Engineer: The surface to be covered is a helical stretch and its adjoining loop on a phage tail assembly chaperone from Gammaproteobacteria. The binder is a nanobody.

Target: MDNITLPTPTTEEIQLMAWTRIRTKRDALMAATDWTQIADSPLSAEKKAEFAQYRQALRDLPQSTANPDDIAWPLKPE

Starting nanobody: QVQLVESGGGVVQPGRSLRLSCAASGFFIRFFGMGWYRQAPGKQRELVASINSNGGSTYYADSVKGRFTISRDNSKNTMYLQMNSLKPEDTAVYYCAKLIGSSPYGKPDVWGQGTQVTVSS

Predicted structure:
């Protein structure tokens, strides 16, 4: 009877998986808000600026910390 | 135009309190981490406290833990630093900063002009 040891991820693999999840969520939130930035969007200029700033905070998430556990997701406007 | 303006500095005796305010214009602070830095004469600017975009996570330098409290009121586009039990070594120009991203650990990219805090007997 063979005992198969389940592989445990290394610290490096855990961190890679965490950053992959973060980038995937960030990209989905960016895609979900692309409509707010097109020229004929129905949003007011103020609301469009709110979404632009939200999207900037999303773009900056990987640069804002070296530790994925410290990511703070900005609240989507509306 | 993006701007940060600090207020509330002054000269106080050791053991007293001050509250600093940082009013932002030209952007919405609710999307970004914010921080308080200080610079004493002849020293490099150092991070004192920072706060994430919704106030749910904070950082404090060891030298100020338990004495200083960072907070924000996003509806007023304003951040605060409550400084209790002030010591002479807290004497510095205090600057507020907008951080990149929503984390308290982002790099600063917009600075205020600073407000002087002097703790002297």
């Amino acid at each position: 009877m063979d005992n198969i040891t389940l592989p445990t991820p290394t610290t490096e693999e855990i961190q890679l998986m965490a950053w992959t999840r973060i980038r995937t969520k960030r990209d989905a939130l960016m895609a979900a808000t692309d409509w707010t930035q097109i020229a004929d969007s129905p949003l007011s200029a103020e609301k469009k600026a709110e979404f632009a700033q939200y999207r900037q905070a999303l773009r900056d998430l990987p640069q804002s910390t070296a530790n994925p556990d410290d990511i703070a997701w900005p609240l989507k406007p509306e | 135009q993006v701007q940060l303006v600090e207020s509330g500095g002054g000269v106080v005796q050791p053991g007293r309190s001050l509250r600093l305010s940082c009013a932002a214009s030209g952007f919405f602070i609710r999307f970004f981490g914010m921080g308080w830095y200080r610079q004493a004469p002849g020293k490099q600017r150092e991070l004192v406290a920072s706060i994430n975009s919704n106030g749910g996570s904070t950082y404090y330098a060891d030298s100020v833990k338990g004495r200083f409290t960072i907070s924000r009121d996003n509806s007023k586009n304003t951040m605060y630093l409550q400084m209790n039990s002030l010591k002479p070594e807290d004497t510095a120009v205090y600057y507020c900063a907008k951080l990149i991203g929503s984390s308290p650990y982002g790099k600063p990219d917009v600075w205020g002009q600073g407000t002087q805090v002097t703790v002297s007997s």

Analyst: Every structure and outcome here is computed, and none is measured experimentally. Each step is compared with the baseline, the best design so far. Numbering is sequential along each chain, with no antibody scheme.

Engineer: What comes of giving the nanobody histidine in place of Arg30 in CDR1 and glutamate in place of Tyr105 in CDR3?

Analyst: The starting design has no reliable pose, so neither old residue has known contacts. Predicted binding is weaker, and both mutations are dropped.

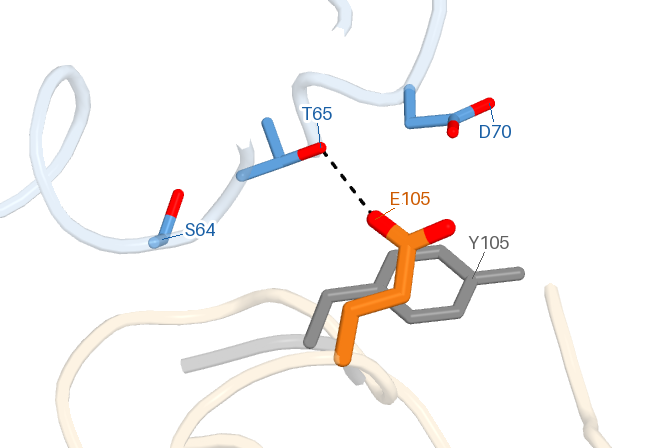
Glutamate (orange) in place of Tyr105 (gray), with target Ser64, Thr65 and Asp70 in blue. Here and below, any dashes link polar atoms that lie close in one sampled model; the text follows the consensus of the predictions, so the two can differ.

Engineer: And histidine in place of Ile100, in CDR3?

Analyst: The predicted effect is negative. Neither version is placed reliably enough to show why.

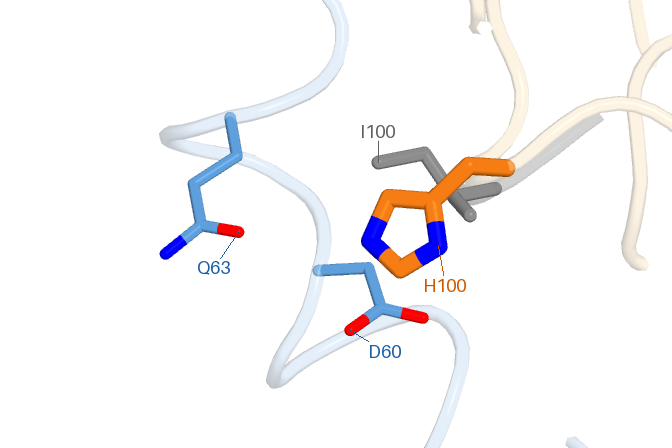
Histidine in place of Ile100, with target Asp60 and Gln63.

Engineer: What about valine in place of Phe31 and threonine in place of Phe32, in CDR1?

Analyst: The pair is predicted to impair binding. Losing two aromatic rings may cost packing surface, but the pose remains uncertain.

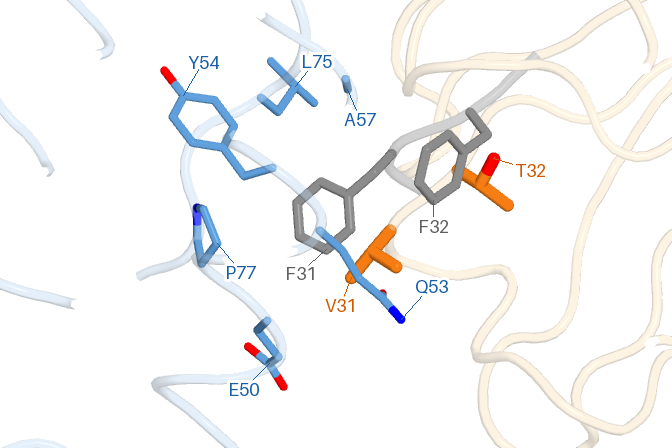
Valine in place of Phe31 and threonine in place of Phe32, with target Gln53, Tyr54 and Ala57.

Engineer: Serine in place of Phe28 in CDR1, with tyrosine in place of Ile100?

Analyst: Predicted binding is weaker, with no dependable contacts to explain it. The starting design remains the baseline.

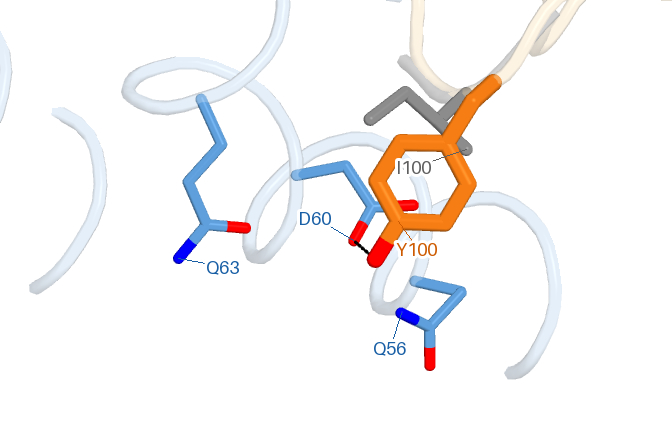
Tyrosine in place of Ile100, with target Gln56, Asp60 and Gln63.

Engineer: How about alanine in place of Gly101 and leucine in place of Pro104, both in CDR3?

Analyst: Predicted binding is far stronger, making this the baseline. A clear pose emerges, with Ala101 against target Asp60 and Leu61, while Leu104 has no consistent partner. The added methyl may help packing, and removing proline may let the loop reshape, but neither mutation is tested alone.

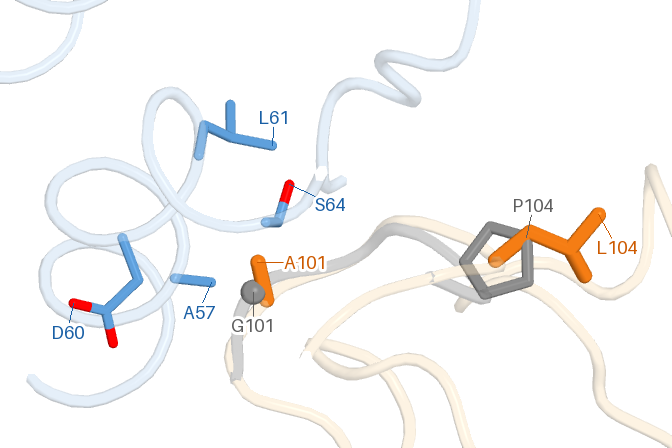
Alanine in place of Gly101 and leucine in place of Pro104, with target Asp60, Leu61 and Ser64.

Engineer: Then threonine in place of Phe31 and phenylalanine in place of Tyr105?

Analyst: Phe31 lies against target Glu50, Gln53, Tyr54 and Pro77, and Tyr105 against target Asp70. The predicted effect is strongly negative, and the pose becomes uncertain. Small, polar threonine probably cannot fill the ring's space, though the lost tyrosine hydroxyl could also matter.

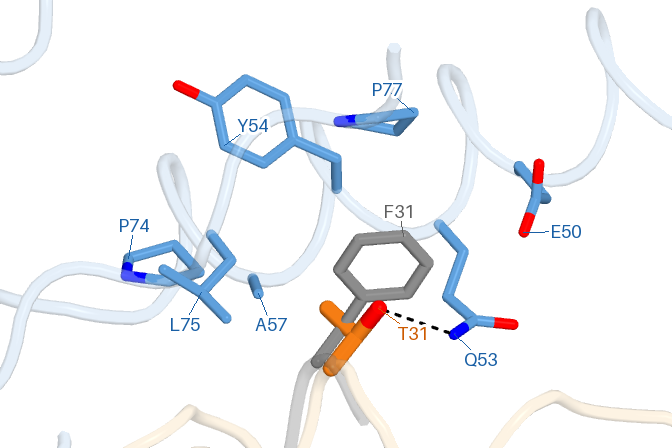
Threonine in place of Phe31, with target Glu50, Gln53, Tyr54 and Pro77.

Engineer: What does lysine in place of Arg30 do?

Analyst: Arg30 rests against target Glu50 and forms a salt bridge with it. The mutation is predicted to improve binding and is kept. Lysine preserves the positive charge and both interactions, so the contacts do not explain the gain.

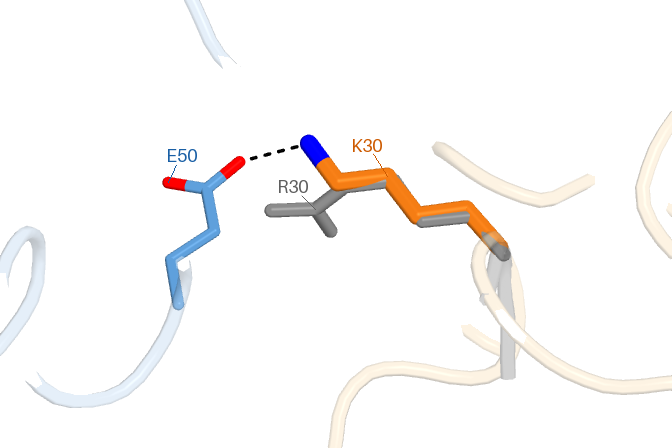
Lysine in place of Arg30, with target Glu50.

Engineer: And methionine in place of Lys30, with arginine in place of Tyr105?

Analyst: Lys30 pairs with target Glu50, and Tyr105 still meets target Asp70. Predicted binding is much weaker, with no settled pose. Neutral methionine cannot form the salt bridge, a plausible cause, although arginine may share the blame.

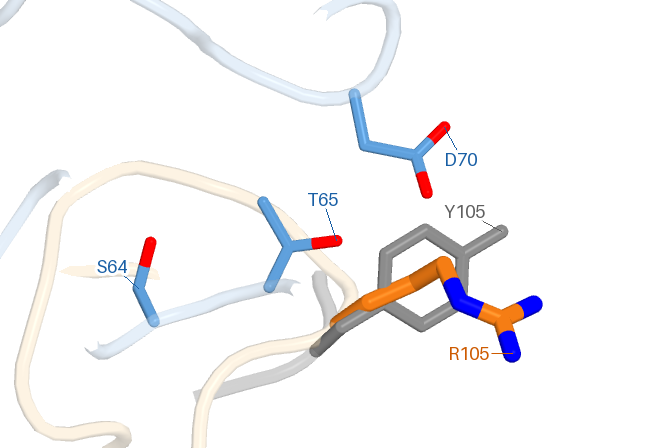
Arginine in place of Tyr105, with target Ser64, Thr65 and Asp70.

Engineer: What about glycine in place of Ser103, in CDR3?

Analyst: Ser103 hydrogen-bonds to target Ser64. The predicted effect is positive, so glycine joins the baseline. It only grazes target Ala72, while the binder's Ile100 gains contact with target Gln63. Glycine's flexibility may let the loop settle better.

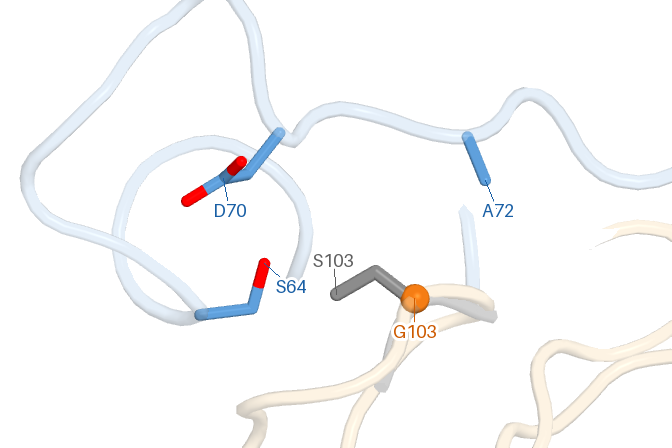
Glycine in place of Ser103, with target Ser64, Asp70 and Ala72.

Engineer: Glycine in place of Ala101, together with alanine in place of Tyr105?

Analyst: Ala101 sits against target Asp60 and Leu61, and Tyr105 against target Asp70. Predicted binding is stronger, and both mutations carry forward. Gly101 makes only light contact, but the backbones of binder residues Ser102, Gly103 and Ala105 now hydrogen-bond to target Ser64, and the binder's Asn52 meets target Ala72.

Some packing is lost: Phe28 with target Gln53, Lys30 with target Glu50, and Ile100 with target Ser64. Smaller side chains may let the CDR3 backbone approach closely enough to outweigh that, though the two mutations' shares are unknown.

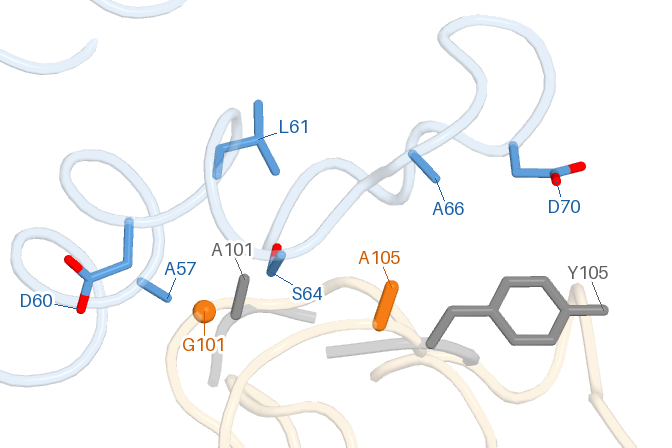
Glycine in place of Ala101 and alanine in place of Tyr105, with target Asp60, Ser64 and Asp70.

Engineer: How do phenylalanine in place of Asn52 in CDR2 and arginine in place of Gly106 in CDR3 fare?

Analyst: Asn52 contacts target Ala72, and Gly106 brushes target Gln63 and Ser64. The pair is predicted to impair binding severely, leaving no trustworthy pose. Either larger side chain could crowd the interface.

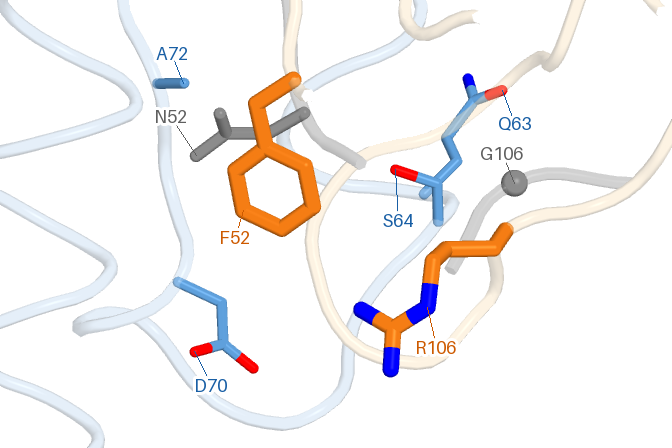
Phenylalanine in place of Asn52 and arginine in place of Gly106, with target Gln63, Ser64 and Ala72.

Engineer: And leucine in place of Gly101?

Analyst: Gly101 skims target Ala57, Asp60 and Ser64. Predicted binding is far weaker. Leucine does press against target Asp60, Gln63 and Ser64, but CDR1 contacts shift: Phe32 loses target Gln53 and Ala57, Phe31 trades target Pro77 for Ala57 and Pro74, and Phe28 regains target Gln53. Bulk here seems to disturb the fit elsewhere.

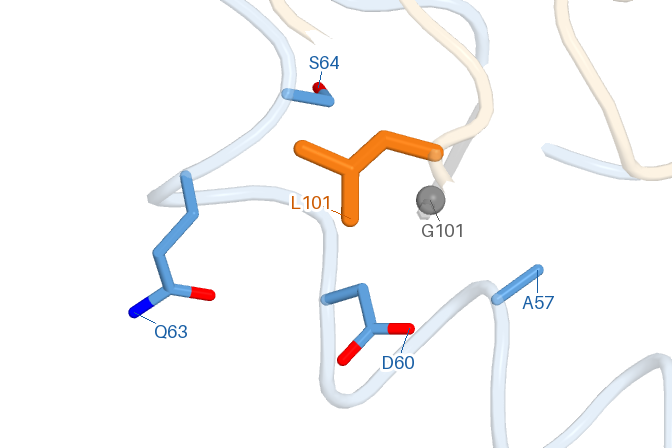
Leucine in place of Gly101, with target Ala57, Asp60, Gln63 and Ser64.

Engineer: What of serine in place of Gly106?

Analyst: That glycine lightly touches target Gln63 and Ser64. The predicted effect is strongly negative, and the pose is no longer clear. Since even serine is disruptive, the position may lack room or need a backbone shape that favors glycine.

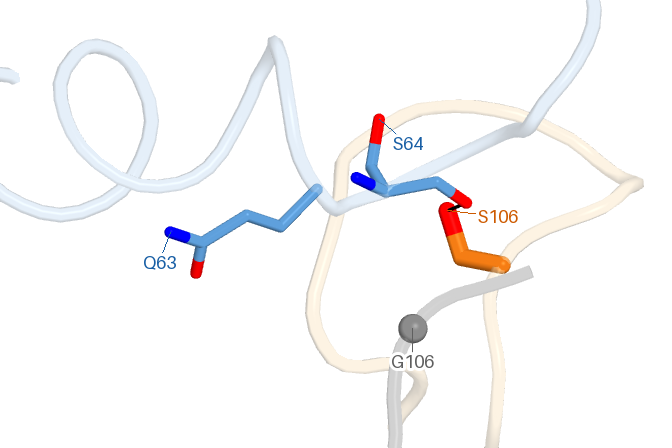
Serine in place of Gly106, with target Gln63 and Ser64.

Engineer: Serine in place of Leu99, in CDR3?

Analyst: Leu99 has no lasting contact with the target. Predicted binding is about the same, and the baseline keeps leucine. Serine finds no steady partner either, which probably explains the indifference.

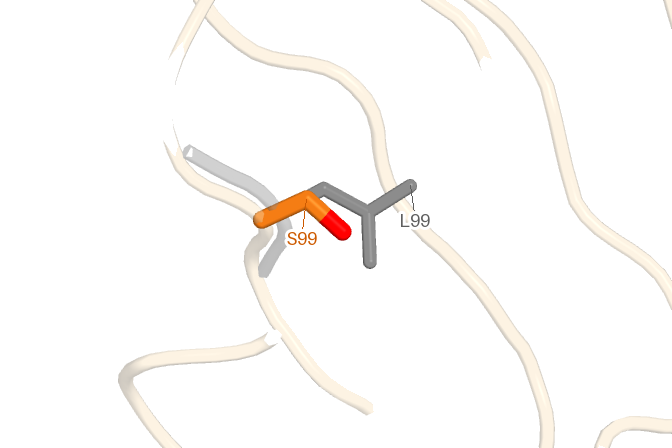
Serine in place of Leu99, with no target residue near enough to draw.

Engineer: How about isoleucine in place of Gly101?

Analyst: Again, the glycine just reaches target Ala57, Asp60 and Ser64. This mutation is predicted to impair binding greatly, and no dependable pose remains. Taken with leucine, that suggests room for glycine or alanine but not for a larger, branched side chain.

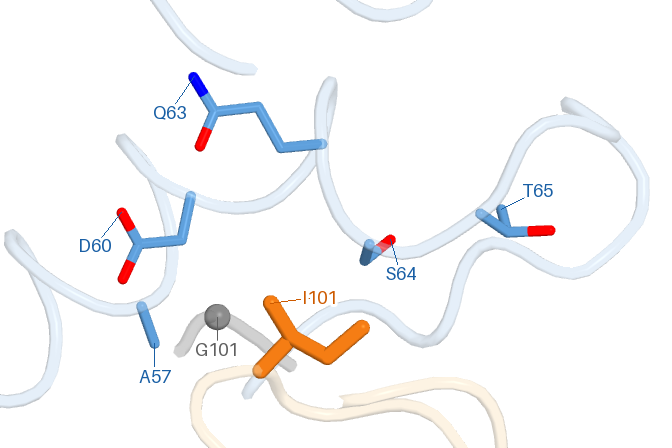
Isoleucine in place of Gly101, with target Ala57, Asp60 and Ser64.

Engineer: And methionine in place of Phe31, with arginine in place of Gly106?

Analyst: Phe31 nestles among target Glu50, Gln53, Tyr54 and Pro77, while Gly106 grazes target Gln63 and Ser64. Predicted binding is much weaker, and the placement turns uncertain. Flexible methionine may replace a flat ring poorly, but the serine result at position 106 suggests that losing glycine could be enough.

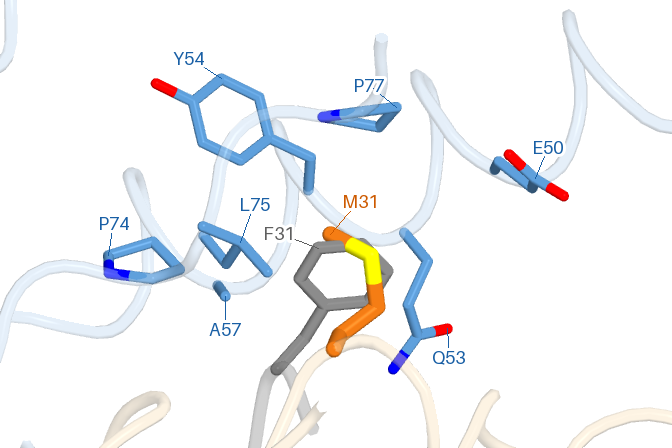
Methionine in place of Phe31, with target Glu50, Gln53, Tyr54 and Pro77.

Engineer: Which design comes out best overall?

Analyst: The one with lysine in place of Arg30, glycine in place of Ser103, leucine in place of Pro104 and alanine in place of Tyr105. Its predicted binding is far stronger than the starting design's, and its interface is modelled with confidence.

Final nanobody: QVQLVESGGGVVQPGRSLRLSCAASGFFIKFFGMGWYRQAPGKQRELVASINSNGGSTYYADSVKGRFTISRDNSKNTMYLQMNSLKPEDTAVYYCAKLIGSGLAGKPDVWGQGTQVTVSS

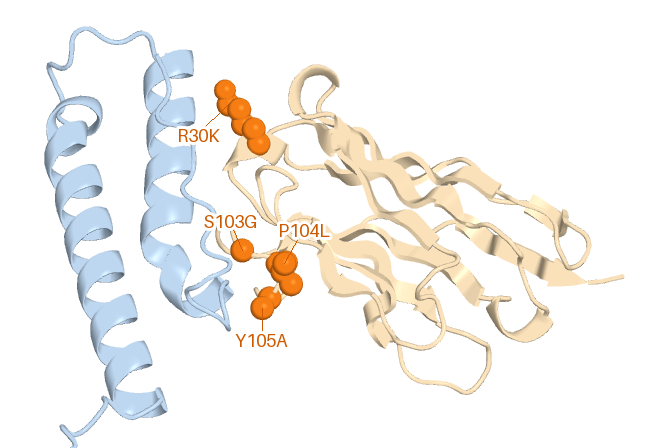
The final complex, with the target pale blue, the binder pale orange and side chains that differ from the start as orange spheres.

Engineer: So what does this target want from a binder?

Analyst: In CDR1, the predictions favor a positive charge and aromatic rings. Lys30 forms a salt bridge with target Glu50, which Phe28 also touches. Phe31 fits among target Glu50, Gln53, Tyr54 and Pro77, and Phe32 covers target Gln53 and Ala57, though no ring is tested alone.

In CDR3, they favor mostly small side chains, with the backbone from Ser102 through Ala105 hydrogen-bonding to target Ser64. Ser102 also engages target Ala72 and Pro74, Ile100 rests on target Asp60, and Asn52 in CDR2 meets target Ala72.

They argue most directly against bulk at binder position 101 and against replacing Gly106. Less certainly, since those mutations come in pairs, they disfavor removing the CDR1 rings or the charge at position 30.